How does a nanobody hold on to a surface that mixes oily side chains, exposed backbone and charged groups? That is the problem at this site on a ChsH2 C-terminal OB-fold domain-containing protein from Streptomyces, where strands, loops and helices all offer potential contacts. The structures and binding effects below may be plausible, but they are computed, not measured.

The target sequence: MGPRGTVTTYCIVNIKAKNLDIEVPYVYAHIALDGADLALHGRIGGIPYDQVRMGLRVEPVWTDGGRHPDHYRPTGEPDADYETYKELL

The starting nanobody: QVQLVETGGGLVQAGGSLRLSCAASGNIFSINLMGWFRQAPGKQRELVAAINSNRSAPYADSVKGRFTISRDNTKGSVYLQMNSLKPEDTAVYYCAASEGFSLRSPGSYWGRGTQVTVSS

Backbone model:
């Protein structure tokens, strides 16, 4: 179980790329991880794509023994304060 | 390449309102993130509000509830409605745009700025 994070910025990907198994539309996000000055990119799932927003609190979802999460999903926490992620915008 | 031009600045009394507009031209459909920064004399430039192409819009605490950012993706325009203005809002306001996830990236686009002055 990896650290929780905050969606800082995202985009909706509507074009299915060649050799990509992911259904479109999907959300590709920049995620600031708790507890470290570290951010990464990941897919957001477990929420309708039109409800994803900057500040959304997320947690990793693991579907196999992979070295990285399959995607991130909402935690149900209130949205993060803008002041906590503004410097990453 | 994208060019940004701000309009709508000026002098207003405290408690008043202004609406800033930012017109983008060029390759506007590649823009994901847009926003408004402001810089008061002797202070560091700060991000006031941002908005992505899906219209998610976070605000600095100092302006939340008073300022509203909005966006017209077809025109490539972004707007800042500023209500209940205070002298502390006095600054040059800059429009910024990015094709990616950060307005602070070297490839981001910036306008020349528009002065907003709020008198007591």
């Amino acid at each position: 179980m990896g650290p929780r994070g905050t969606v800082t910025t995202y985009c909706i990907v509507n074009i299915k790329a060649k050799n990509l198994d992911i259904e479109v539309p999907y959300v590709y996000a920049h995620i600031a991880l708790d507890g470290a000055d570290l951010a990464l990119h990941g897919r957001i799932g477990g929420i309708p794509y039109d409800q994803v927003r900057m500040g959304l609190r997320v947690e990793p979802v693991w579907t196999d023994g992979g070295r990285h999460p399959d995607h991130y999903r909402p935690t149900g926490e209130p949205d993060a304060d803008y002041e906590t992620y503004k410097e990453l915008l | 390449q994208v060019q940004l031009v701000e309009t709508g600045g000026g002098l207003v009394q405290a408690g008043g309102s202004l609406r800033l507009s930012c017109a983008a031209s060029g390759n506007i459909f590649s823009i994901n993130l847009m926003g408004w920064f402001r810089q008061a004399p002797g202070k560091q430039r700060e991000l006031v509000a941002a908005i992505n192409s899906n219209r998610s819009a976070p605000y600095a605490d100092s302006v939340k509830g008073r300022f509203t950012i909005s966006r017209d993706n077809t025109k490539g325009s972004v707007y800042l409605q500023m209500n209940s203005l205070k002298p502390e809002d006095t600054a040059v306001y800059y429009c910024a745009a990015s094709e990616g996830f950060s307005l602070r990236s070297p490839g981001s686009y910036w306008g020349r700025g528009t002065q907003v002055t709020v008198s007591s």

Each round mutates the best binder so far, called the parent. CDR1, CDR2 and CDR3 are the nanobody's binding loops.

## Round 1: Asn52 and Ser56

Is mutating asparagine 52 to leucine and serine 56 to asparagine likely to harm binding? These CDR2 residues hydrogen-bond to the backbone of target Tyr10 and Met54, respectively. No, the pair is predicted to be neutral. Leu52 loses its bond, while Asn56 keeps its own and adds one to target Tyr10, so the effects may cancel.

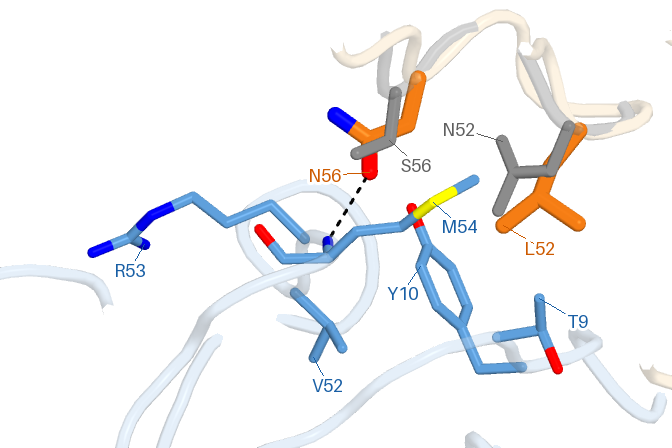
Asparagine 52 to leucine and serine 56 to asparagine near target Tyr10 and Met54, with old side chains gray, new ones orange and target residues blue. Dashes in these pictures mark polar contacts in a single prediction; the discussion ignores those that don't recur across predictions.

## Round 2: Leu33

Would changing leucine 33 to tyrosine hurt? This CDR1 leucine rests against target Thr9 and Met54. Yes, it's predicted to hurt badly. No reliable binding pose emerges, perhaps because the ring is too bulky here.

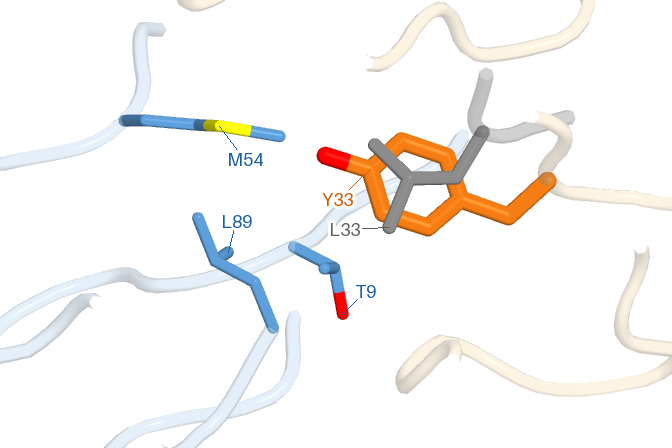
Leucine 33 to tyrosine, with target Thr9, Met54 and Leu89.

## Round 3: Ala50 and Ser102

Are alanine 50 to methionine and serine 102 to phenylalanine bad news? The alanine only grazes target Met54 and Leu89, and the serine Leu88 and Leu89. Yes, predicted binding weakens. The pose becomes uncertain, and either larger side chain could be responsible.

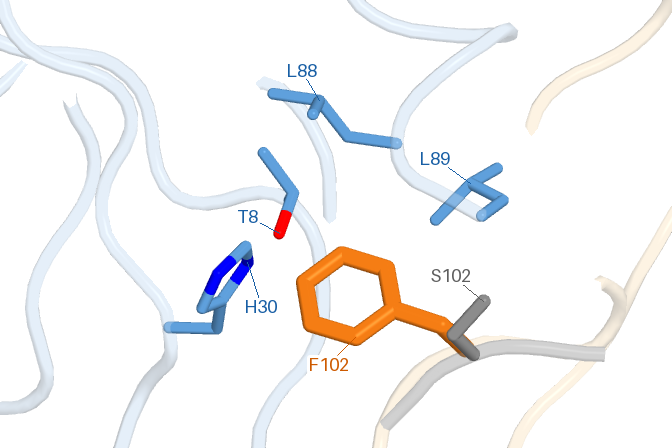
Serine 102 to phenylalanine, overlaid on the parent's pose, with target His30, Leu88 and Leu89.

## Round 4: Asn32

Does mutating asparagine 32 to lysine improve binding? The asparagine brushes target Thr9, Tyr10 and Cys11. No, it makes predicted binding worse. There is no dependable pose to inspect, but a long, charged side chain may suit this uncharged strand poorly.

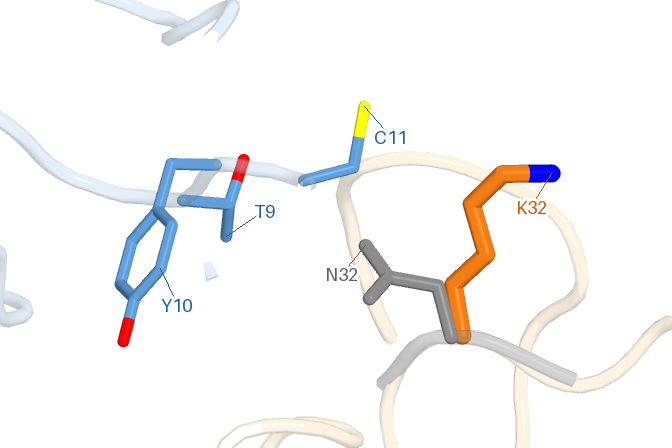
Asparagine 32 to lysine, beside target Thr9, Tyr10 and Cys11.

## Round 5: Asn52 and Pro58

How does a variant with asparagine 52 to tyrosine and proline 58 to leucine compare with the parent? The asparagine bonds to target Tyr10, and the proline lies against target Met54 and Tyr82. It is predicted to bind far more weakly. The binder has no clear placement, possibly from crowding at either position.

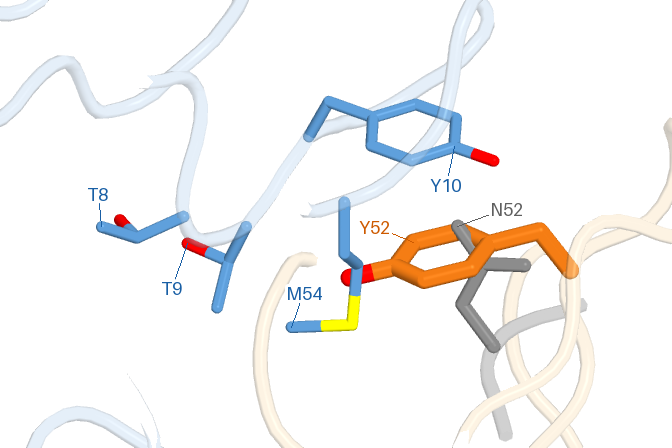
Asparagine 52 to tyrosine, with target Thr9, Tyr10 and Met54.

## Round 6: Ser102

Is serine 102 to phenylalanine likely to be harmful alone? This CDR3 serine just reaches target Leu88 and Leu89. No, it is predicted to be neutral. The ring meets target His30 and Leu89, but binder Phe101 loses its His30 contact, among other shifts. This points to Met50 as the likelier problem in round 3.

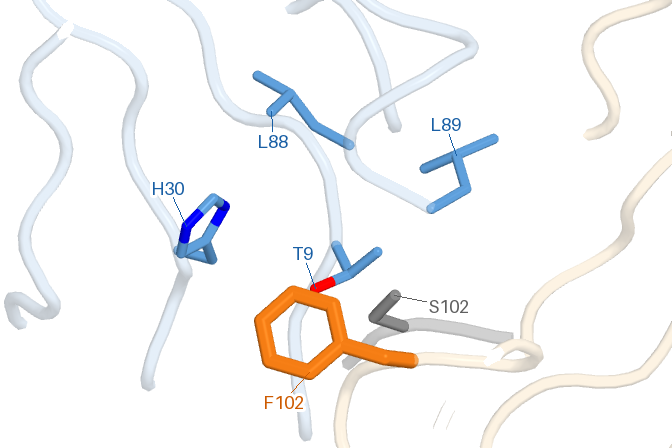
Serine 102 to phenylalanine, with target His30, Leu88 and Leu89.

## Round 7: Phe101

Would phenylalanine 101 to valine hurt how the binder sticks? The ring lies across target Thr9, Tyr10, Cys11, Tyr28, His30 and His41. Yes, it's predicted to hurt. The pose is no longer well defined, probably because valine is too small to cover this broad, partly aromatic patch.

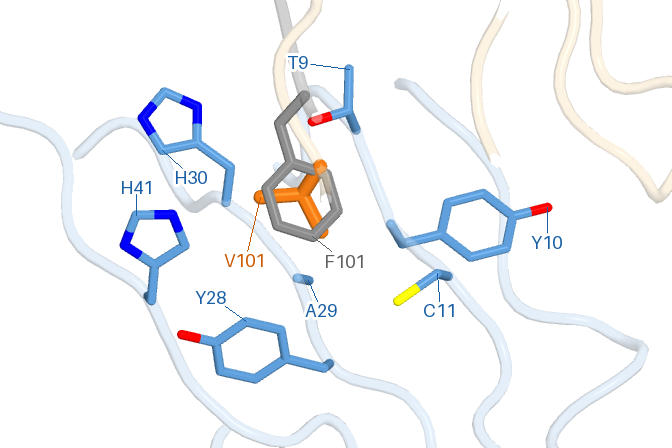
Phenylalanine 101 to valine, among target Tyr10, Tyr28, His30 and His41.

## Round 8: Ser56

Is serine 56 to threonine bad news for binding? The serine touches target Tyr10, Arg53 and Met54, bonding to the Met54 backbone. Yes, binding is expected to suffer. The complex cannot be modelled with confidence; threonine's branch near the backbone may get in the way of that bond.

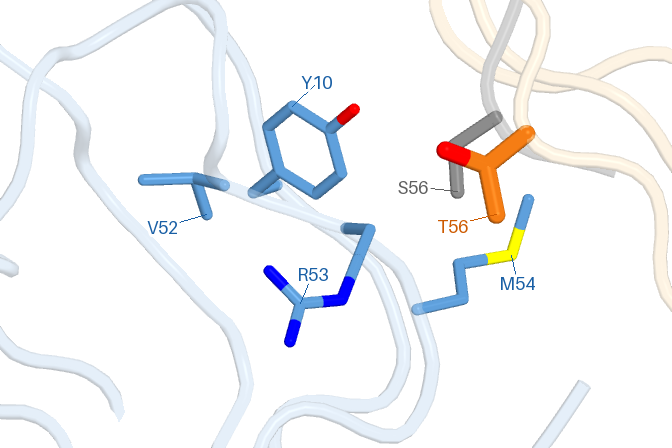
Serine 56 to threonine, near target Tyr10, Arg53 and Met54.

## Round 9: Asn32 and Ser56

Do asparagine 32 to leucine and serine 56 to alanine improve binding? The asparagine skims the target strand around Tyr10, and the serine bonds to target Met54. No, predicted binding gets worse, leaving the pose in doubt. Both mutations remove polar groups, so either could be the cause.

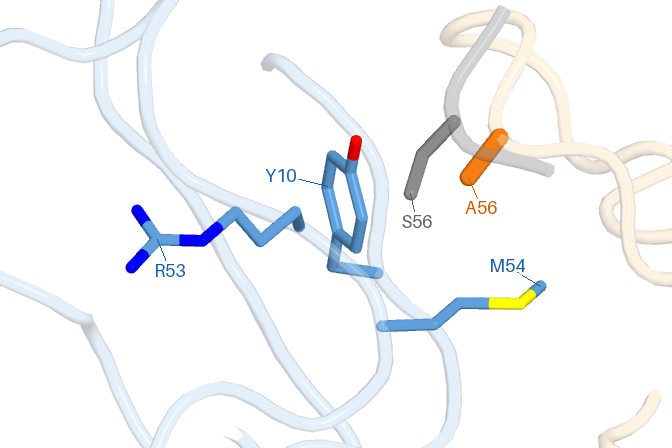
Serine 56 to alanine, with target Tyr10, Arg53 and Met54.

## Round 10: Ala50

How does the alanine 50 to proline variant compare with the parent? The alanine scarcely reaches target Met54 and Leu89. The variant is predicted to bind more tightly and becomes the parent. Pro50 nestles against target Met54, Tyr82 and Leu89, although some neighboring contacts are lost. Its compact ring probably fills a hydrophobic hollow for which methionine may be too long.

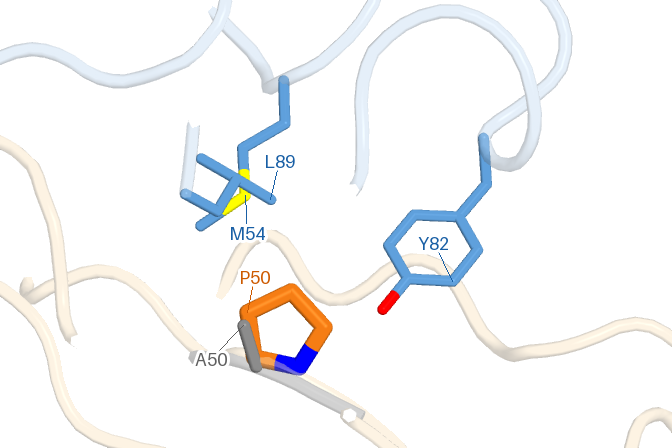
Alanine 50 to proline, with target Met54, Tyr82 and Leu89.

## Round 11: Phe101 and Arg104

Are phenylalanine 101 to leucine and arginine 104 to asparagine likely to be harmful? The ring covers the target's strands, while the arginine forms a salt bridge with target Glu87 and bonds to the backbone of Lys86 and Leu89. Yes, the predicted harm is large. No convincing pose remains, and losing the ring, the charge or both could explain it.

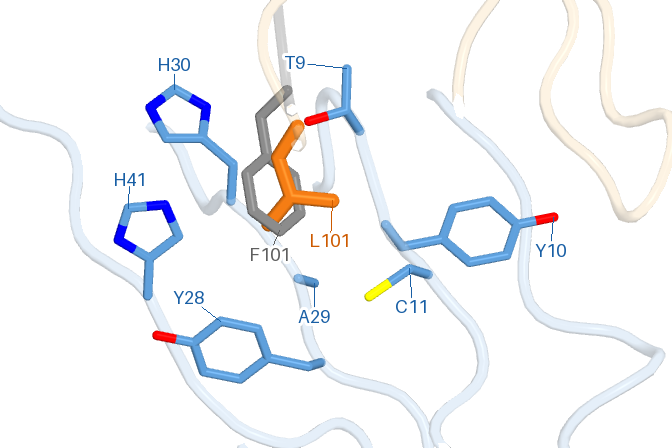
Phenylalanine 101 to leucine, among target Tyr10, Tyr28, His30 and His41.

## Round 12: Pro58 and Leu103

Would proline 58 to valine and leucine 103 to methionine hurt? The proline contacts target Met54 and Tyr82, while the leucine grazes target Leu89. No, they are predicted to help greatly, and both are carried forward. The new side chains keep the same partners. Elsewhere, binder Leu33 and Ser102 now press on target Leu89, and binder Arg104 bonds to the backbone of target Glu87. This round alone cannot apportion the credit.

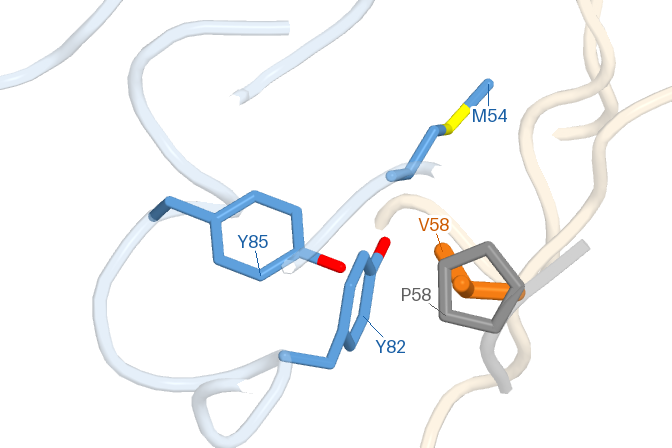
Proline 58 to valine, with target Met54, Tyr82 and Tyr85.

## Round 13: Asn52 and Arg104

Are asparagine 52 to lysine and arginine 104 to glycine bad news? The asparagine now bonds to target Thr9 and Tyr10, and the arginine engages target Lys86, Glu87 and Leu89. Yes, very bad news for predicted binding. The binder cannot be placed reliably, plausibly because polar contacts are lost in both loops.

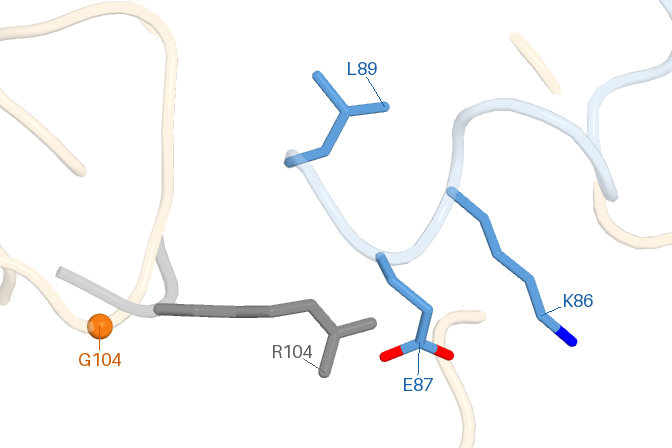
Arginine 104 to glycine, overlaid on the parent's pose, with target Lys86, Glu87 and Leu89.

## Round 14: Met103

Does reverting methionine 103 to leucine improve binding? The methionine makes only glancing contact with target Leu89. No, the prediction is roughly neutral, so Met103 stays. That suggests Val58 drives the gain in round 12. The contacts gained then disappear here at little cost, so they don't explain valine's advantage.

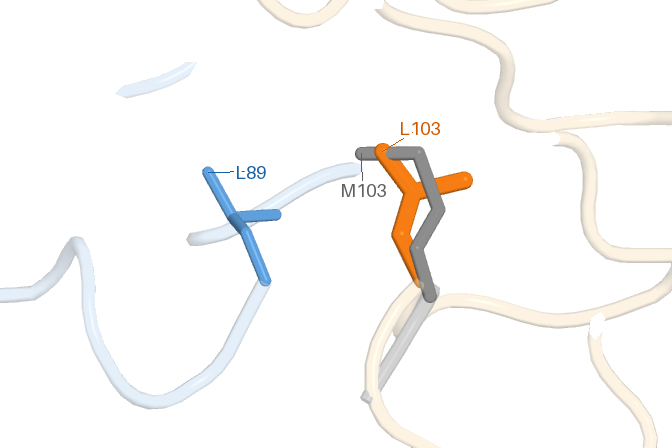
Methionine 103 to leucine, beside target Leu89.

## Round 15: Ser56

How does serine 56 to asparagine, on its own, compare with the parent? The serine touches target Tyr10 and bonds to the Met54 backbone. The variant is predicted to bind more tightly and becomes the parent. Asn56 keeps those interactions and also reaches target Arg53. It probably gains length without threonine's awkward branching, which hints that Leu52 masks a benefit in round 1.

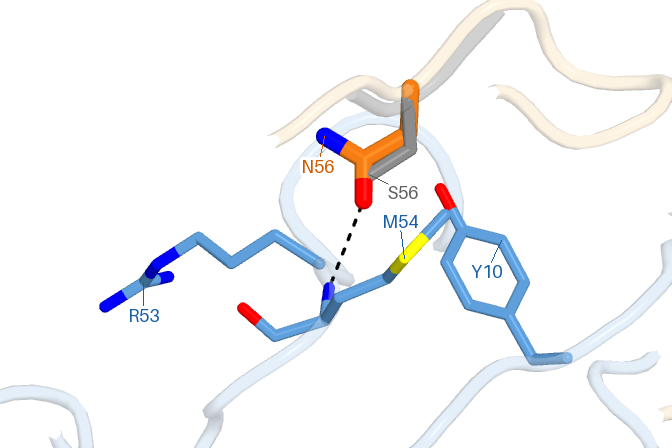
Serine 56 to asparagine, with target Tyr10, Arg53 and Met54.

## Round 16: Met103 again

Is methionine 103 to leucine likely to harm this new parent? The methionine still only brushes target Leu89. No, it is again predicted to be neutral, and the parent stands. Leucine makes equally light contact, and losses elsewhere, including binder Asn32's bond to target Tyr10, seem to matter little.

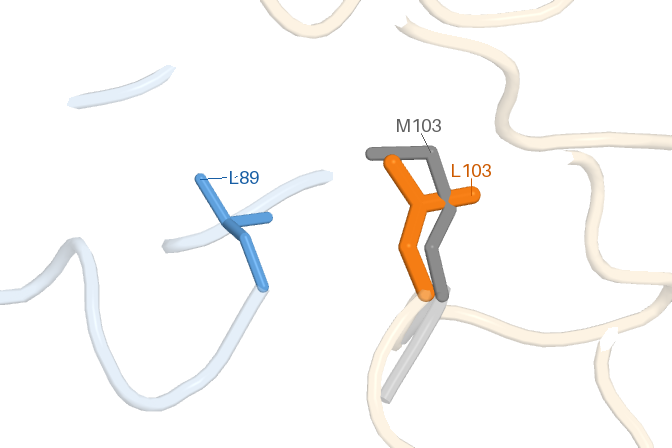
Methionine 103 to leucine, with target Leu89.

## Round 17: Ile31

Would isoleucine 31 to leucine hurt? This CDR1 residue has no consistent contact with the target. No real effect is predicted, and Ile31 stays. Leucine also sits clear of the interface, which is probably why.

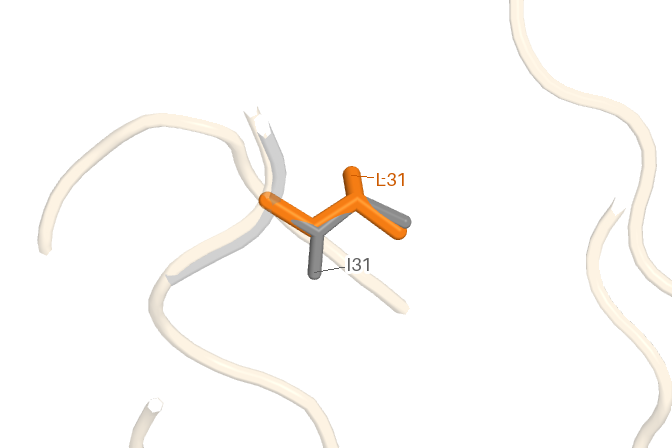
Isoleucine 31 to leucine, with no target residue near enough to show.

## Round 18: Ser102

Does serine 102 to threonine improve binding? The serine rests on target Leu89. No, predicted binding is about the same, and the parent is kept. Threonine retains that contact and bonds to the backbone of target Leu88, perhaps merely replacing a bond to water.

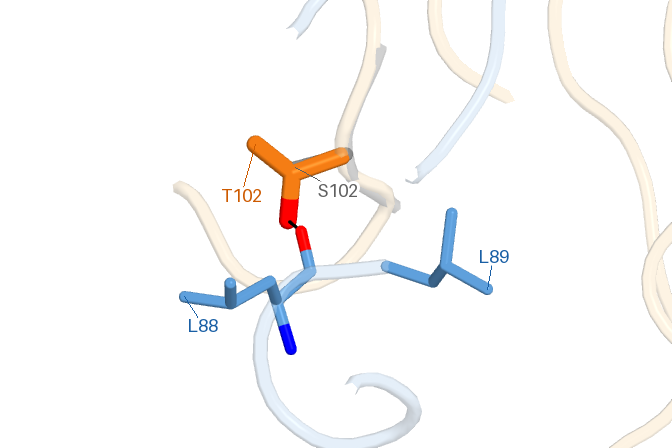
Serine 102 to threonine, with target Leu88 and Leu89.

## What this target wants

The best design combines alanine 50 to proline, serine 56 to asparagine, proline 58 to valine and leucine 103 to methionine. It has a confidently modelled interface and is predicted to bind far better than the start.

Its sequence: QVQLVETGGGLVQAGGSLRLSCAASGNIFSINLMGWFRQAPGKQRELVAPINSNRNAVYADSVKGRFTISRDNTKGSVYLQMNSLKPEDTAVYYCAASEGFSMRSPGSYWGRGTQVTVSS

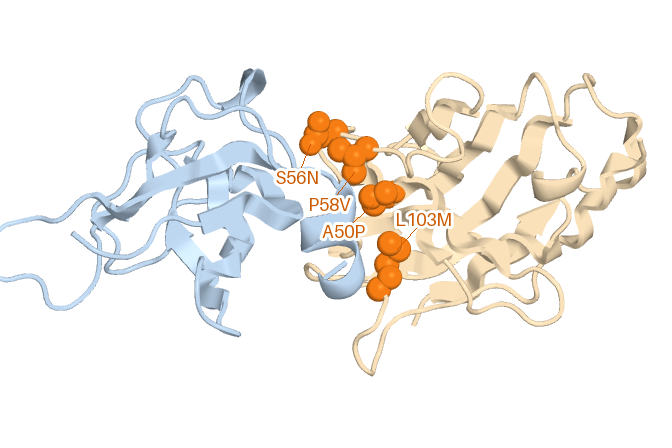
The final complex, with the target pale blue, the binder pale orange and side chains that differ from the start as orange spheres.

The predictions favor compact hydrophobic side chains against target Met54, Tyr82 and Leu89, supplied by binder Pro50 and Val58 alongside Leu33 and framework Leu47. Around the exposed backbone of target Tyr10 and Met54, they favor hydrogen-bonding amides at binder positions 32, 52 and 56. In CDR3, they favor keeping Phe101's ring on the strands and Arg104's charge beside target Glu87, though Arg104 and Asn52 are only ever mutated in combination with other residues.

Binder positions 31, 102 and 103 tolerate the substitutions tried. The predictions argue against tyrosine at 33, lysine at 32, threonine at 56, shrinking Phe101 and probably a long side chain at 50. Fit appears to count for more than bulk, and an extra contact does not always mean tighter predicted binding.